# Mutating a nanobody against a TerB family protein

The target is a bacterial TerB family tellurite resistance protein.

Target sequence: MPPLSELGKFKRLAELFVLAMKVNLTITHEQHQMAIYCLTEYGLSEHQAESFLNSGFEKLERGLIRNPELVMQAVADAFRPRDHGYILSQIQAILETQPITEEVQKFFDRCCEYLYHEM

Starting nanobody, numbered sequentially along the chain: QVQLVESGGALVQPGGSLRLSCAASGFIPNPVLARWYRQAPGKEREWVAGMFVSSGRTSYEDSVKGRFTISRDDARNTVYLQMNSLKPEDTAVYYCNVRSKDSYWGQGTQVTVSS

Modelled complex:
Amino acid sequence: MPPLSELGKFKRLAELFVLAMKVNLTITHEQHQMAIYCLTEYGLSEHQAESFLNSGFEKLERGLIRNPELVMQAVADAFRPRDHGYILSQIQAILETQPITEEVQKFFDRCCEYLYHEM
Amino acid sequence: QVQLVESGGALVQPGGSLRLSCAASGFIPNPVLARWYRQAPGKEREWVAGMFVSSGRTSYEDSVKGRFTISRDDARNTVYLQMNSLKPEDTAVYYCNVRSKDSYWGQGTQVTVSS
Repeated sequence: MPPLSELGKFKRLAELFVLAMKVNLTITHEQHQMAIYCLTEYGLSEHQAESFLNSGFEKLERGLIRNPELVMQAVADAFRPRDHGYILSQIQAILETQPITEEVQKFFDRCCEYLYHEM
Repeated sequence: QVQLVESGGALVQPGGSLRLSCAASGFIPNPVLARWYRQAPGKEREWVAGMFVSSGRTSYEDSVKGRFTISRDDARNTVYLQMNSLKPEDTAVYYCNVRSKDSYWGQGTQVTVSS
């Protein structure tokens, strides 16, 4: 389990994953399970991961996430540059649980502006 | 500077086929997206096809689905667009795009489908 002082960055990451799930209008059980799995890779419990995702969905529904790029920047700032490539791979996995539309590719391209990592 | 160069554009009859190629002039580190766009006269550039490089998963704009295929040859660092059952409405300049740290674009290649 990550330290309490670091939970804030995982809340930011969950917000970004919520944005990834909402790119298309269709949200499926598979999308949600993938996002939960990705968060648990950092040591969160499934309950914590689900709680963070639900909070992100609430923010989005209330119009509190006005600029998705601010969330991308916040994640980039909160995680080490060497972790950015892995986060991109997690975002890709979430996006691939849905139809790959032009909007999905635009979203991923925007994520790359903030989270590119050279291997 | 690394540049993308498209080739393979030509004049072809309706129902014909073309294969477009997109080669990089040098090394592009860790590409993540490969895409094709097109721009017809008087119209905005539009997305045609895309590929997530790591998974190989592809997608297509509705009007080309089933007729066009994007592919990539890692060994040659080359992206392709196979275009079958061409229609007059496919007439456009076709642009290749590869995303890595930077976004790389080609100059375009003209495809004309006419009787």

All structures and binding effects described here are predictions, not measurements.

## Round 1

The first mutation is F to S at position 52, in the binder's CDR2, where the phenylalanine rests against target Q92, E96, I100 and F108. Swap in serine and the binder ends up much weaker in prediction than the starting design. The variant cannot be placed reliably on the target, probably because serine is too small and polar to replace the ring.

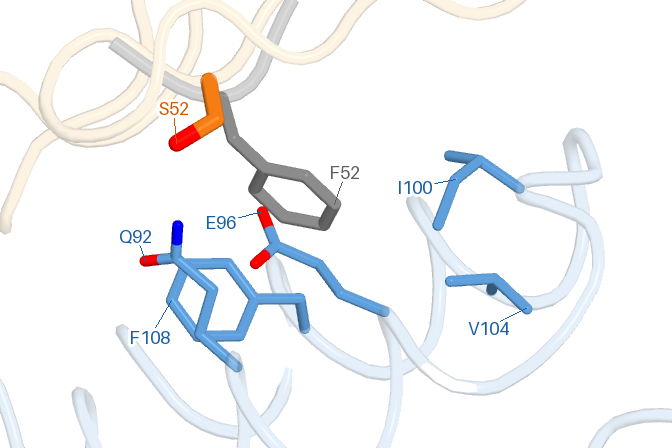
F to S at position 52 near target Q92, E96, I100 and F108, with the old side chain gray, the new one orange and target residues blue. Only one of the repeated predictions is pictured each time, with dashes for its possible hydrogen bonds; the discussion ignores those that don't recur across predictions.

## Round 2

Three CDR2 mutations come together: F to L at position 52, S to N at position 55 and S to G at position 59. Beyond the ring contacts of F52, S55 hydrogen-bonds to target E96, and S59 to target Q105 and the I100 backbone. For predicted binding, the combination is very harmful. No dependable complex emerges, and the loss cannot be assigned to any one mutation.

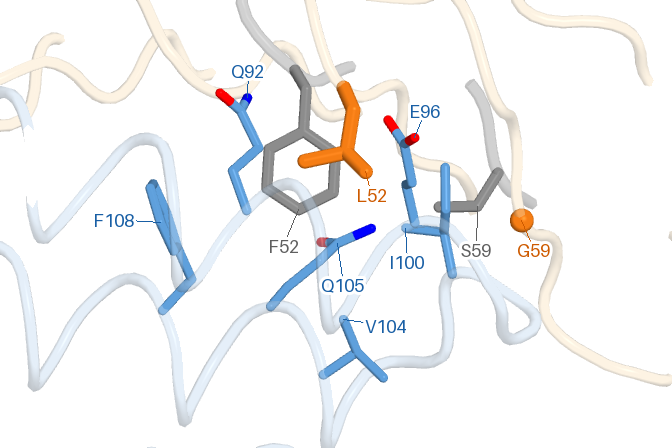
F to L at position 52 and S to G at position 59, near target I100, Q105 and F108.

## Round 3

This round combines S to L at position 59, S to N at position 100 and K to M at position 101. Binder S59 bonds to target I100 and Q105, while in CDR3, S100 grazes target Y116 and K101 leans on it. Modeling suggests that the trio greatly loosens binding versus the running best. The new contacts are uncertain, though losing the S59 hydroxyl is one possible cause.

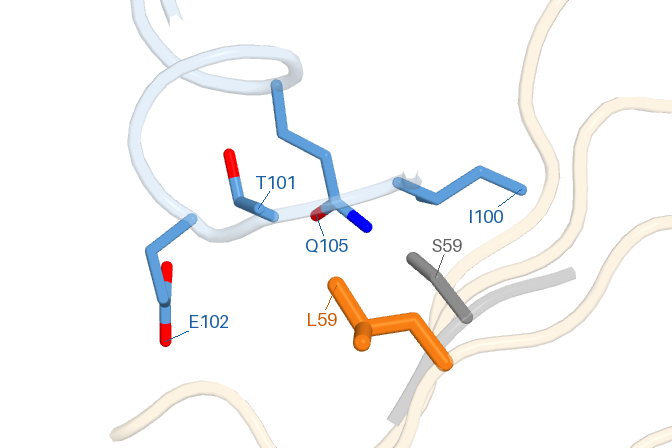
S to L at position 59, near target I100, E102 and Q105.

## Round 4

Next is R to L at position 99. This CDR3 arginine forms salt bridges with target D109 and E113 and touches C112. Predicted target engagement is sharply reduced relative to the running best. The model finds no convincing arrangement, plausibly because a neutral leucine cannot pair with either acidic residue.

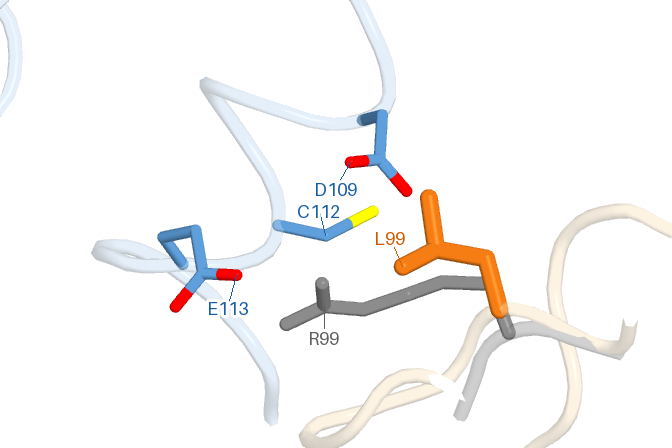
R to L at position 99, beside target D109, C112 and E113.

## Round 5

The binder receives R to K at position 35, G to D at position 50 and S to G at position 55. R35, in CDR1, pairs with target D109 and touches Q105; G50 only brushes target Q105; and S55 bonds to target E96. The computed outcome for binding is a steep decline. The geometry is unresolved and the causes are entangled, although an added negative charge may sit poorly against this acidic surface.

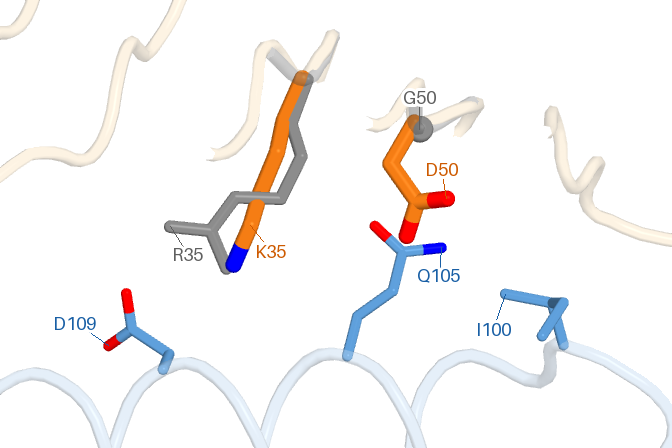
R to K at position 35 and G to D at position 50, near target I100, Q105 and D109.

## Round 6

R to G at position 99 removes the side chain that bridges target D109 and E113. With glycine swapped in, the nanobody ends up a far weaker predicted binder. It has no well-defined placement. Since glycine cannot crowd its neighbors, lost arginine interactions explain both this and the leucine result better than a clash does.

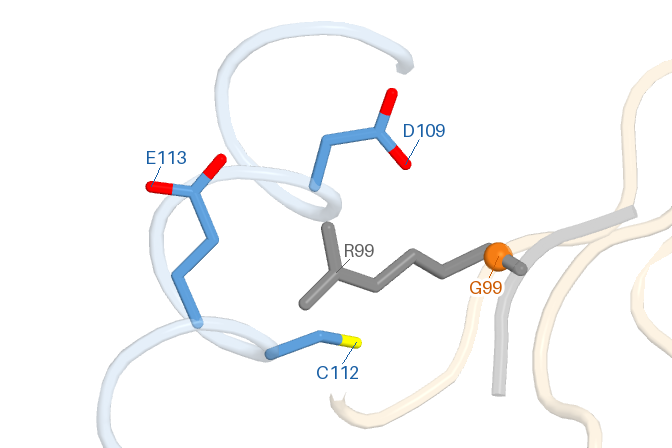
R to G at position 99, beside target D109, C112 and E113.

## Round 7

R to Y at position 99 puts an aromatic ring where arginine meets target D109, C112 and E113. This is predicted to be very harmful to binding. No trustworthy contacts can be read, but bulk and a hydroxyl apparently do not substitute for a positive charge.

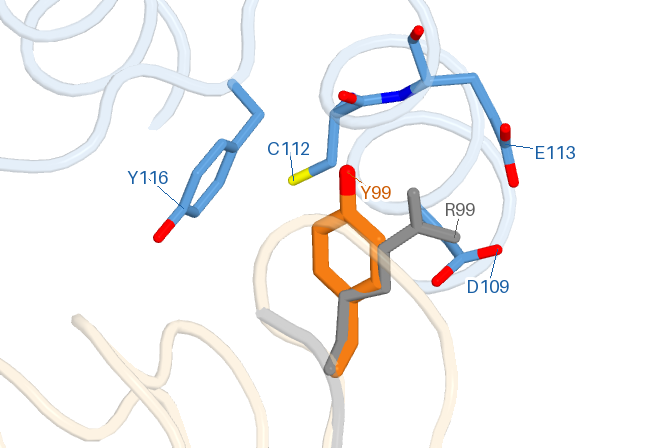
R to Y at position 99, near target D109, C112, E113 and Y116.

## Round 8

S to M at position 59 changes only the serine that bonds to target Q105 and the I100 backbone. The model suggests that methionine loosens binding greatly. The variant's position is unclear, but this round shows that changing S59 alone is enough to do harm. A small hydroxyl can approach a backbone closely and bond to it, which a long nonpolar chain probably cannot imitate.

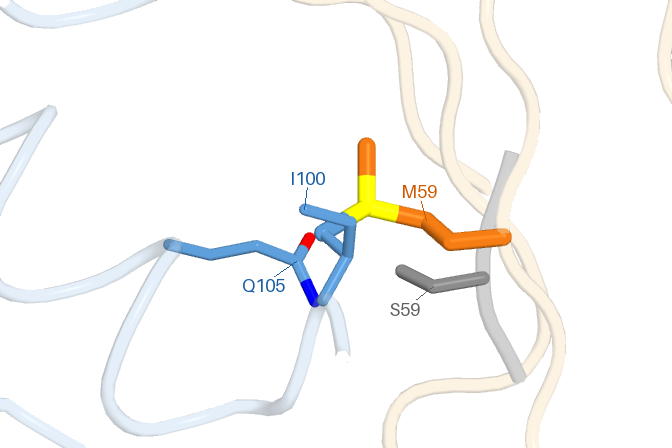
S to M at position 59, beside target I100 and Q105.

## Round 9

F to L at position 52 now appears alone, replacing the ring that lies against target Q92, E96, I100 and F108. Expected engagement falls far below that of the running best. No reliable complex is found. Leucine is still hydrophobic, so the site seems to need the broad, flat shape of the ring as well.

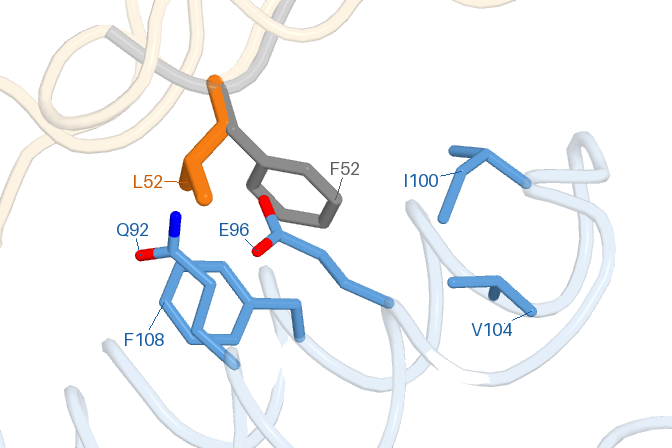
F to L at position 52, near target Q92, E96, I100 and F108.

## Round 10

The mutation is S to F at position 55, whose hydroxyl bonds to target E96. The outcome for predicted binding is a large decline. The new contacts cannot be established, but trading a hydrogen bond for a bulky, greasy ring beside a carboxylate is likely to be costly.

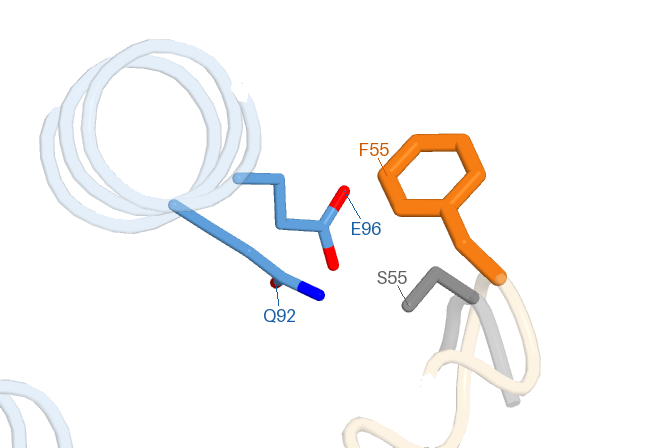
S to F at position 55, near target Q92 and E96.

## Round 11

F to T at position 52 puts a short, branched side chain in place of the ring covering target I100 and F108. Swap in threonine and the binder is predicted to end up much weaker. It finds no clear seat on the target. Serine, leucine and threonine differ in polarity yet fare alike, which points to the missing ring.

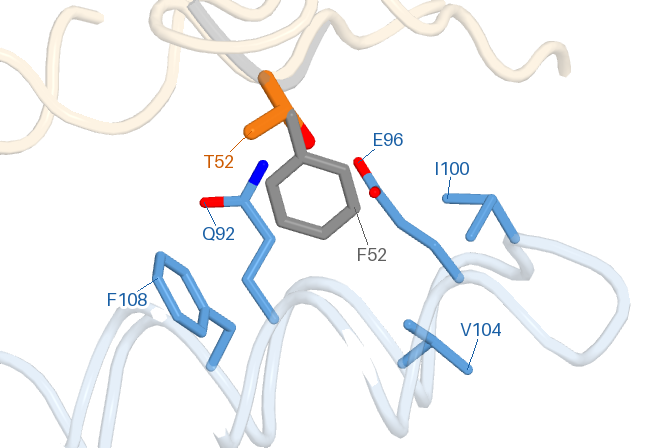
F to T at position 52, near target Q92, E96, I100 and F108.

## Round 12

This round joins F to L at position 52, R to S at position 57 and S to Y at position 59. All three original residues touch target I100, and R57 also bonds to the backbone of target E96. For modeled binding, the set is very harmful. Its placement is uncertain. Leucine at 52 is already damaging alone, so little can be learned about the other two mutations.

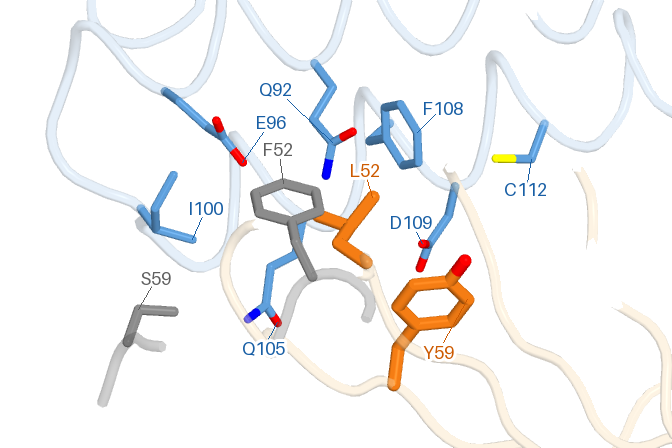
F to L at position 52 and S to Y at position 59, near target E96, I100, Q105 and F108.

## Round 13

R to V at position 99 exchanges the partner of target D109 and E113 for a compact hydrophobic residue. Modeling suggests that valine leaves binding much looser than in the running best. No credible arrangement results. Four uncharged replacements of different sizes now agree, making the lost salt bridges the likeliest explanation.

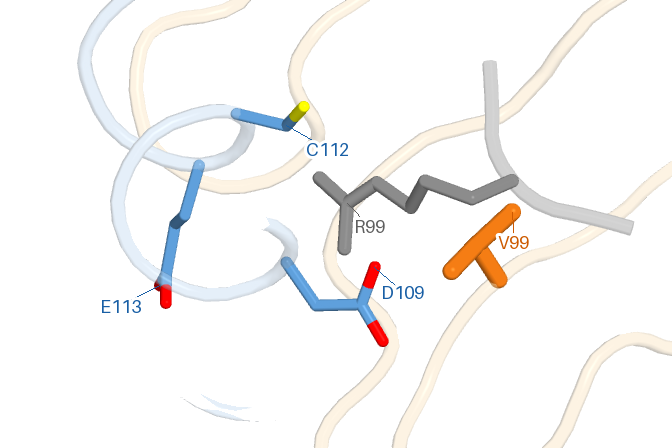
R to V at position 99, beside target D109, C112 and E113.

## Round 14

V to D at position 32 alters a CDR1 residue that sits against target F108. Computed engagement is greatly reduced, and the starting design remains the running best. The variant's contacts are undetermined. Burying a carboxylate against phenylalanine would strip away its water without offering a partner, which may account for the drop.

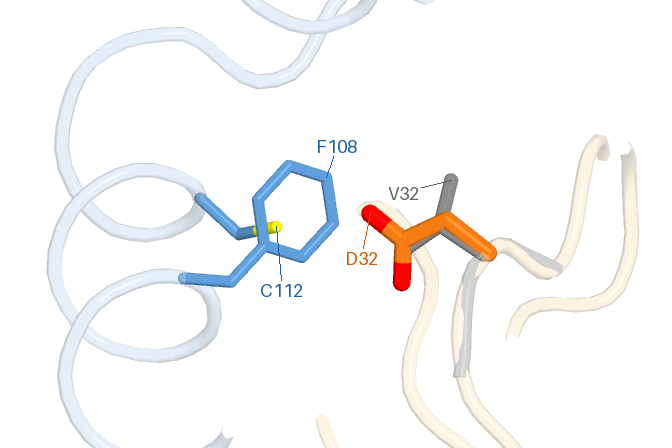
V to D at position 32, near target F108 and C112.

## Round 15

The mutation is R to N at position 57. The arginine lies along target E96 and I100 and hydrogen-bonds to the E96 backbone. The predicted outcome for binding is an improvement, and this variant becomes the running best.

N57 keeps the contact with target I100 and hydrogen-bonds to the E96 side chain. The shorter amide may simply fit this distance better, with less flexibility to give up. The arginine had no salt bridge to lose, so an acidic neighbor does not by itself make a positive charge necessary.

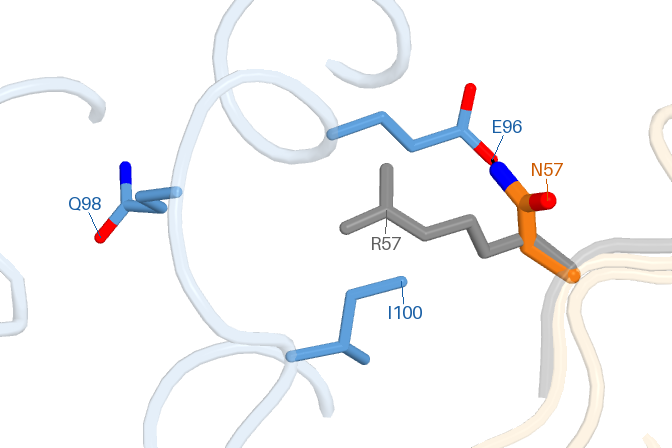
R to N at position 57, near target E96, Q98 and I100.

## Round 16

With N57 carried forward, the next mutation is K to H at position 101, where lysine rests on target Y116. Swap in histidine and the nanobody ends up a much stronger predicted binder, making this the running best.

H101 touches target L88 as well as Y116, and the binder shifts. Its V32 reaches target Q92, L33 moves from target F108 to Q105, and W47 gains a hydrogen bond to Q105. Meanwhile, binder P29 loses its backbone bond to target Y116, and F52 leaves target Q92. A compact ring probably suits the leucine and tyrosine surface better than a flexible charged chain, though the repositioning may also contribute.

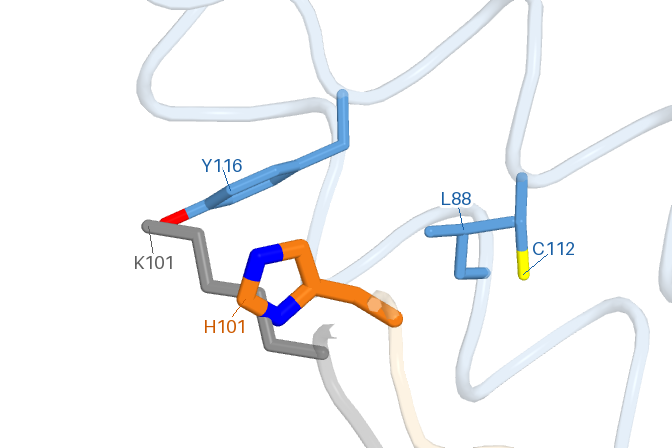
K to H at position 101, near target L88, C112 and Y116.

## Round 17

D to R at position 102 reverses the charge of a CDR3 residue that has no lasting contact with the target. For predicted binding, the mutation is harmful, so the running best stands.

Binder R102 makes no persistent contact either, yet the complex rearranges. The backbones of binder P29 and N30 bond to target Y116, and L33 returns from target Q105 to F108. Binder V32 loses target Q92, and S54 loses a hydrogen bond to target E96. The effect seems indirect, and the contacts do not clearly explain it.

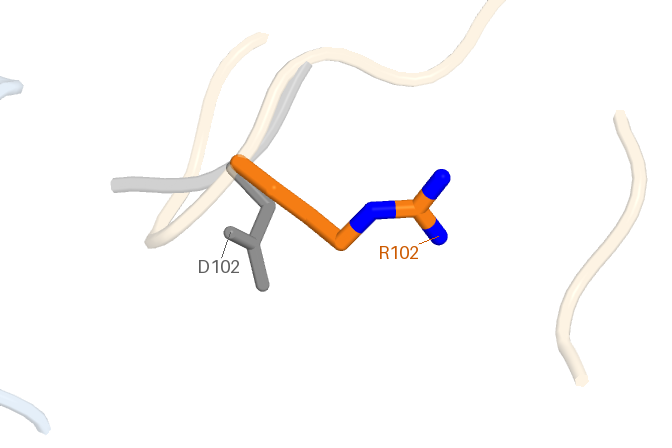
D to R at position 102, with no target residue near enough to draw.

## Round 18

Three mutations are made together: V to Y at position 32, G to S at position 50 and D to R at position 102. Binder V32 touches target Q92 and F108, G50 skims target I100 and Q105, and D102 has no regular partner. The modeled complex suggests that the set tightens binding, and all three enter the running best.

Y32 spreads across target L88, F108 and C112, S50 hydrogen-bonds to target Q105, and R102 still lacks a stable contact. As the binder shifts, F52 trades target V104 for Q92 and F108, S55 takes over from S54 in bonding to target E96, and W47 loses its bond to target Q105. Since R102 alone was unfavorable, the gain plausibly comes from the larger ring, the new hydroxyl or both, but neither is tested separately.

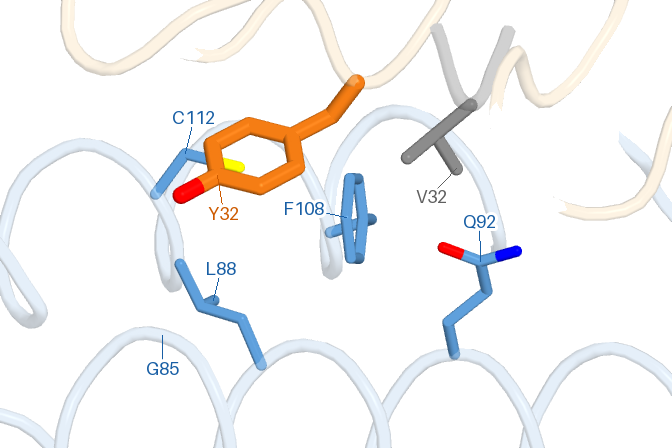
V to Y at position 32, near target L88, Q92, F108 and C112.

## Round 19

P to R at position 29 changes a CDR1 proline that has no consistent target contact in the running best. Predicted engagement is comparable, so the proline stays. R29 does touch target M119, but that residue ends the chain and may be too mobile to offer much grip.

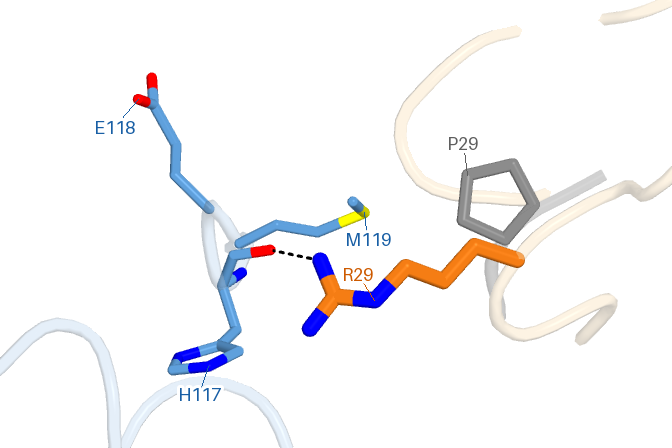
P to R at position 29, near target H117, E118 and M119.

## The resulting design

The overall best is the design from round 18, predicted to bind far better than the start and with a confidently modeled interface. It carries V to Y at position 32, G to S at position 50, R to N at position 57, K to H at position 101 and D to R at position 102.

Final sequence: QVQLVESGGALVQPGGSLRLSCAASGFIPNPYLARWYRQAPGKEREWVASMFVSSGNTSYEDSVKGRFTISRDDARNTVYLQMNSLKPEDTAVYYCNVRSHRSYWGQGTQVTVSS

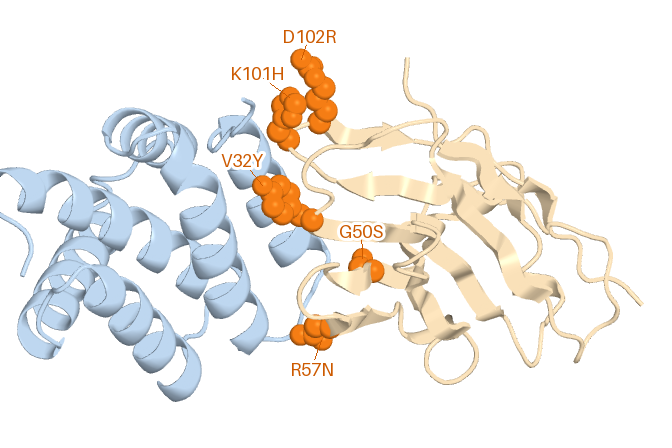
The final complex, with the target pale blue, the binder pale orange and side chains that differ from the start as orange spheres.

## What this target wants

The predictions favor rings against the target's nonpolar residues: binder F52 on I100 and F108, H101 on Y116, and Y32 on L88, F108 and C112. They also favor positive charge facing the acidic helix, where binder R99 pairs with target D109 and E113, and R35 with D109.

In CDR2, the favored design surrounds F52 with short polar side chains. S54 bonds to target Q92, S55 to E96, S59 to the I100 backbone and S50 to Q105, while N57 rests against E96. Binder L33 and W47 add packing around target Q105. Y32 and S50 are supported only as part of a combination, and R102 shows no benefit of its own.

The predictions disfavor removing the ring at binder position 52, neutralizing position 99, placing large nonpolar side chains at 55 or 59, and putting an acidic residue at 32.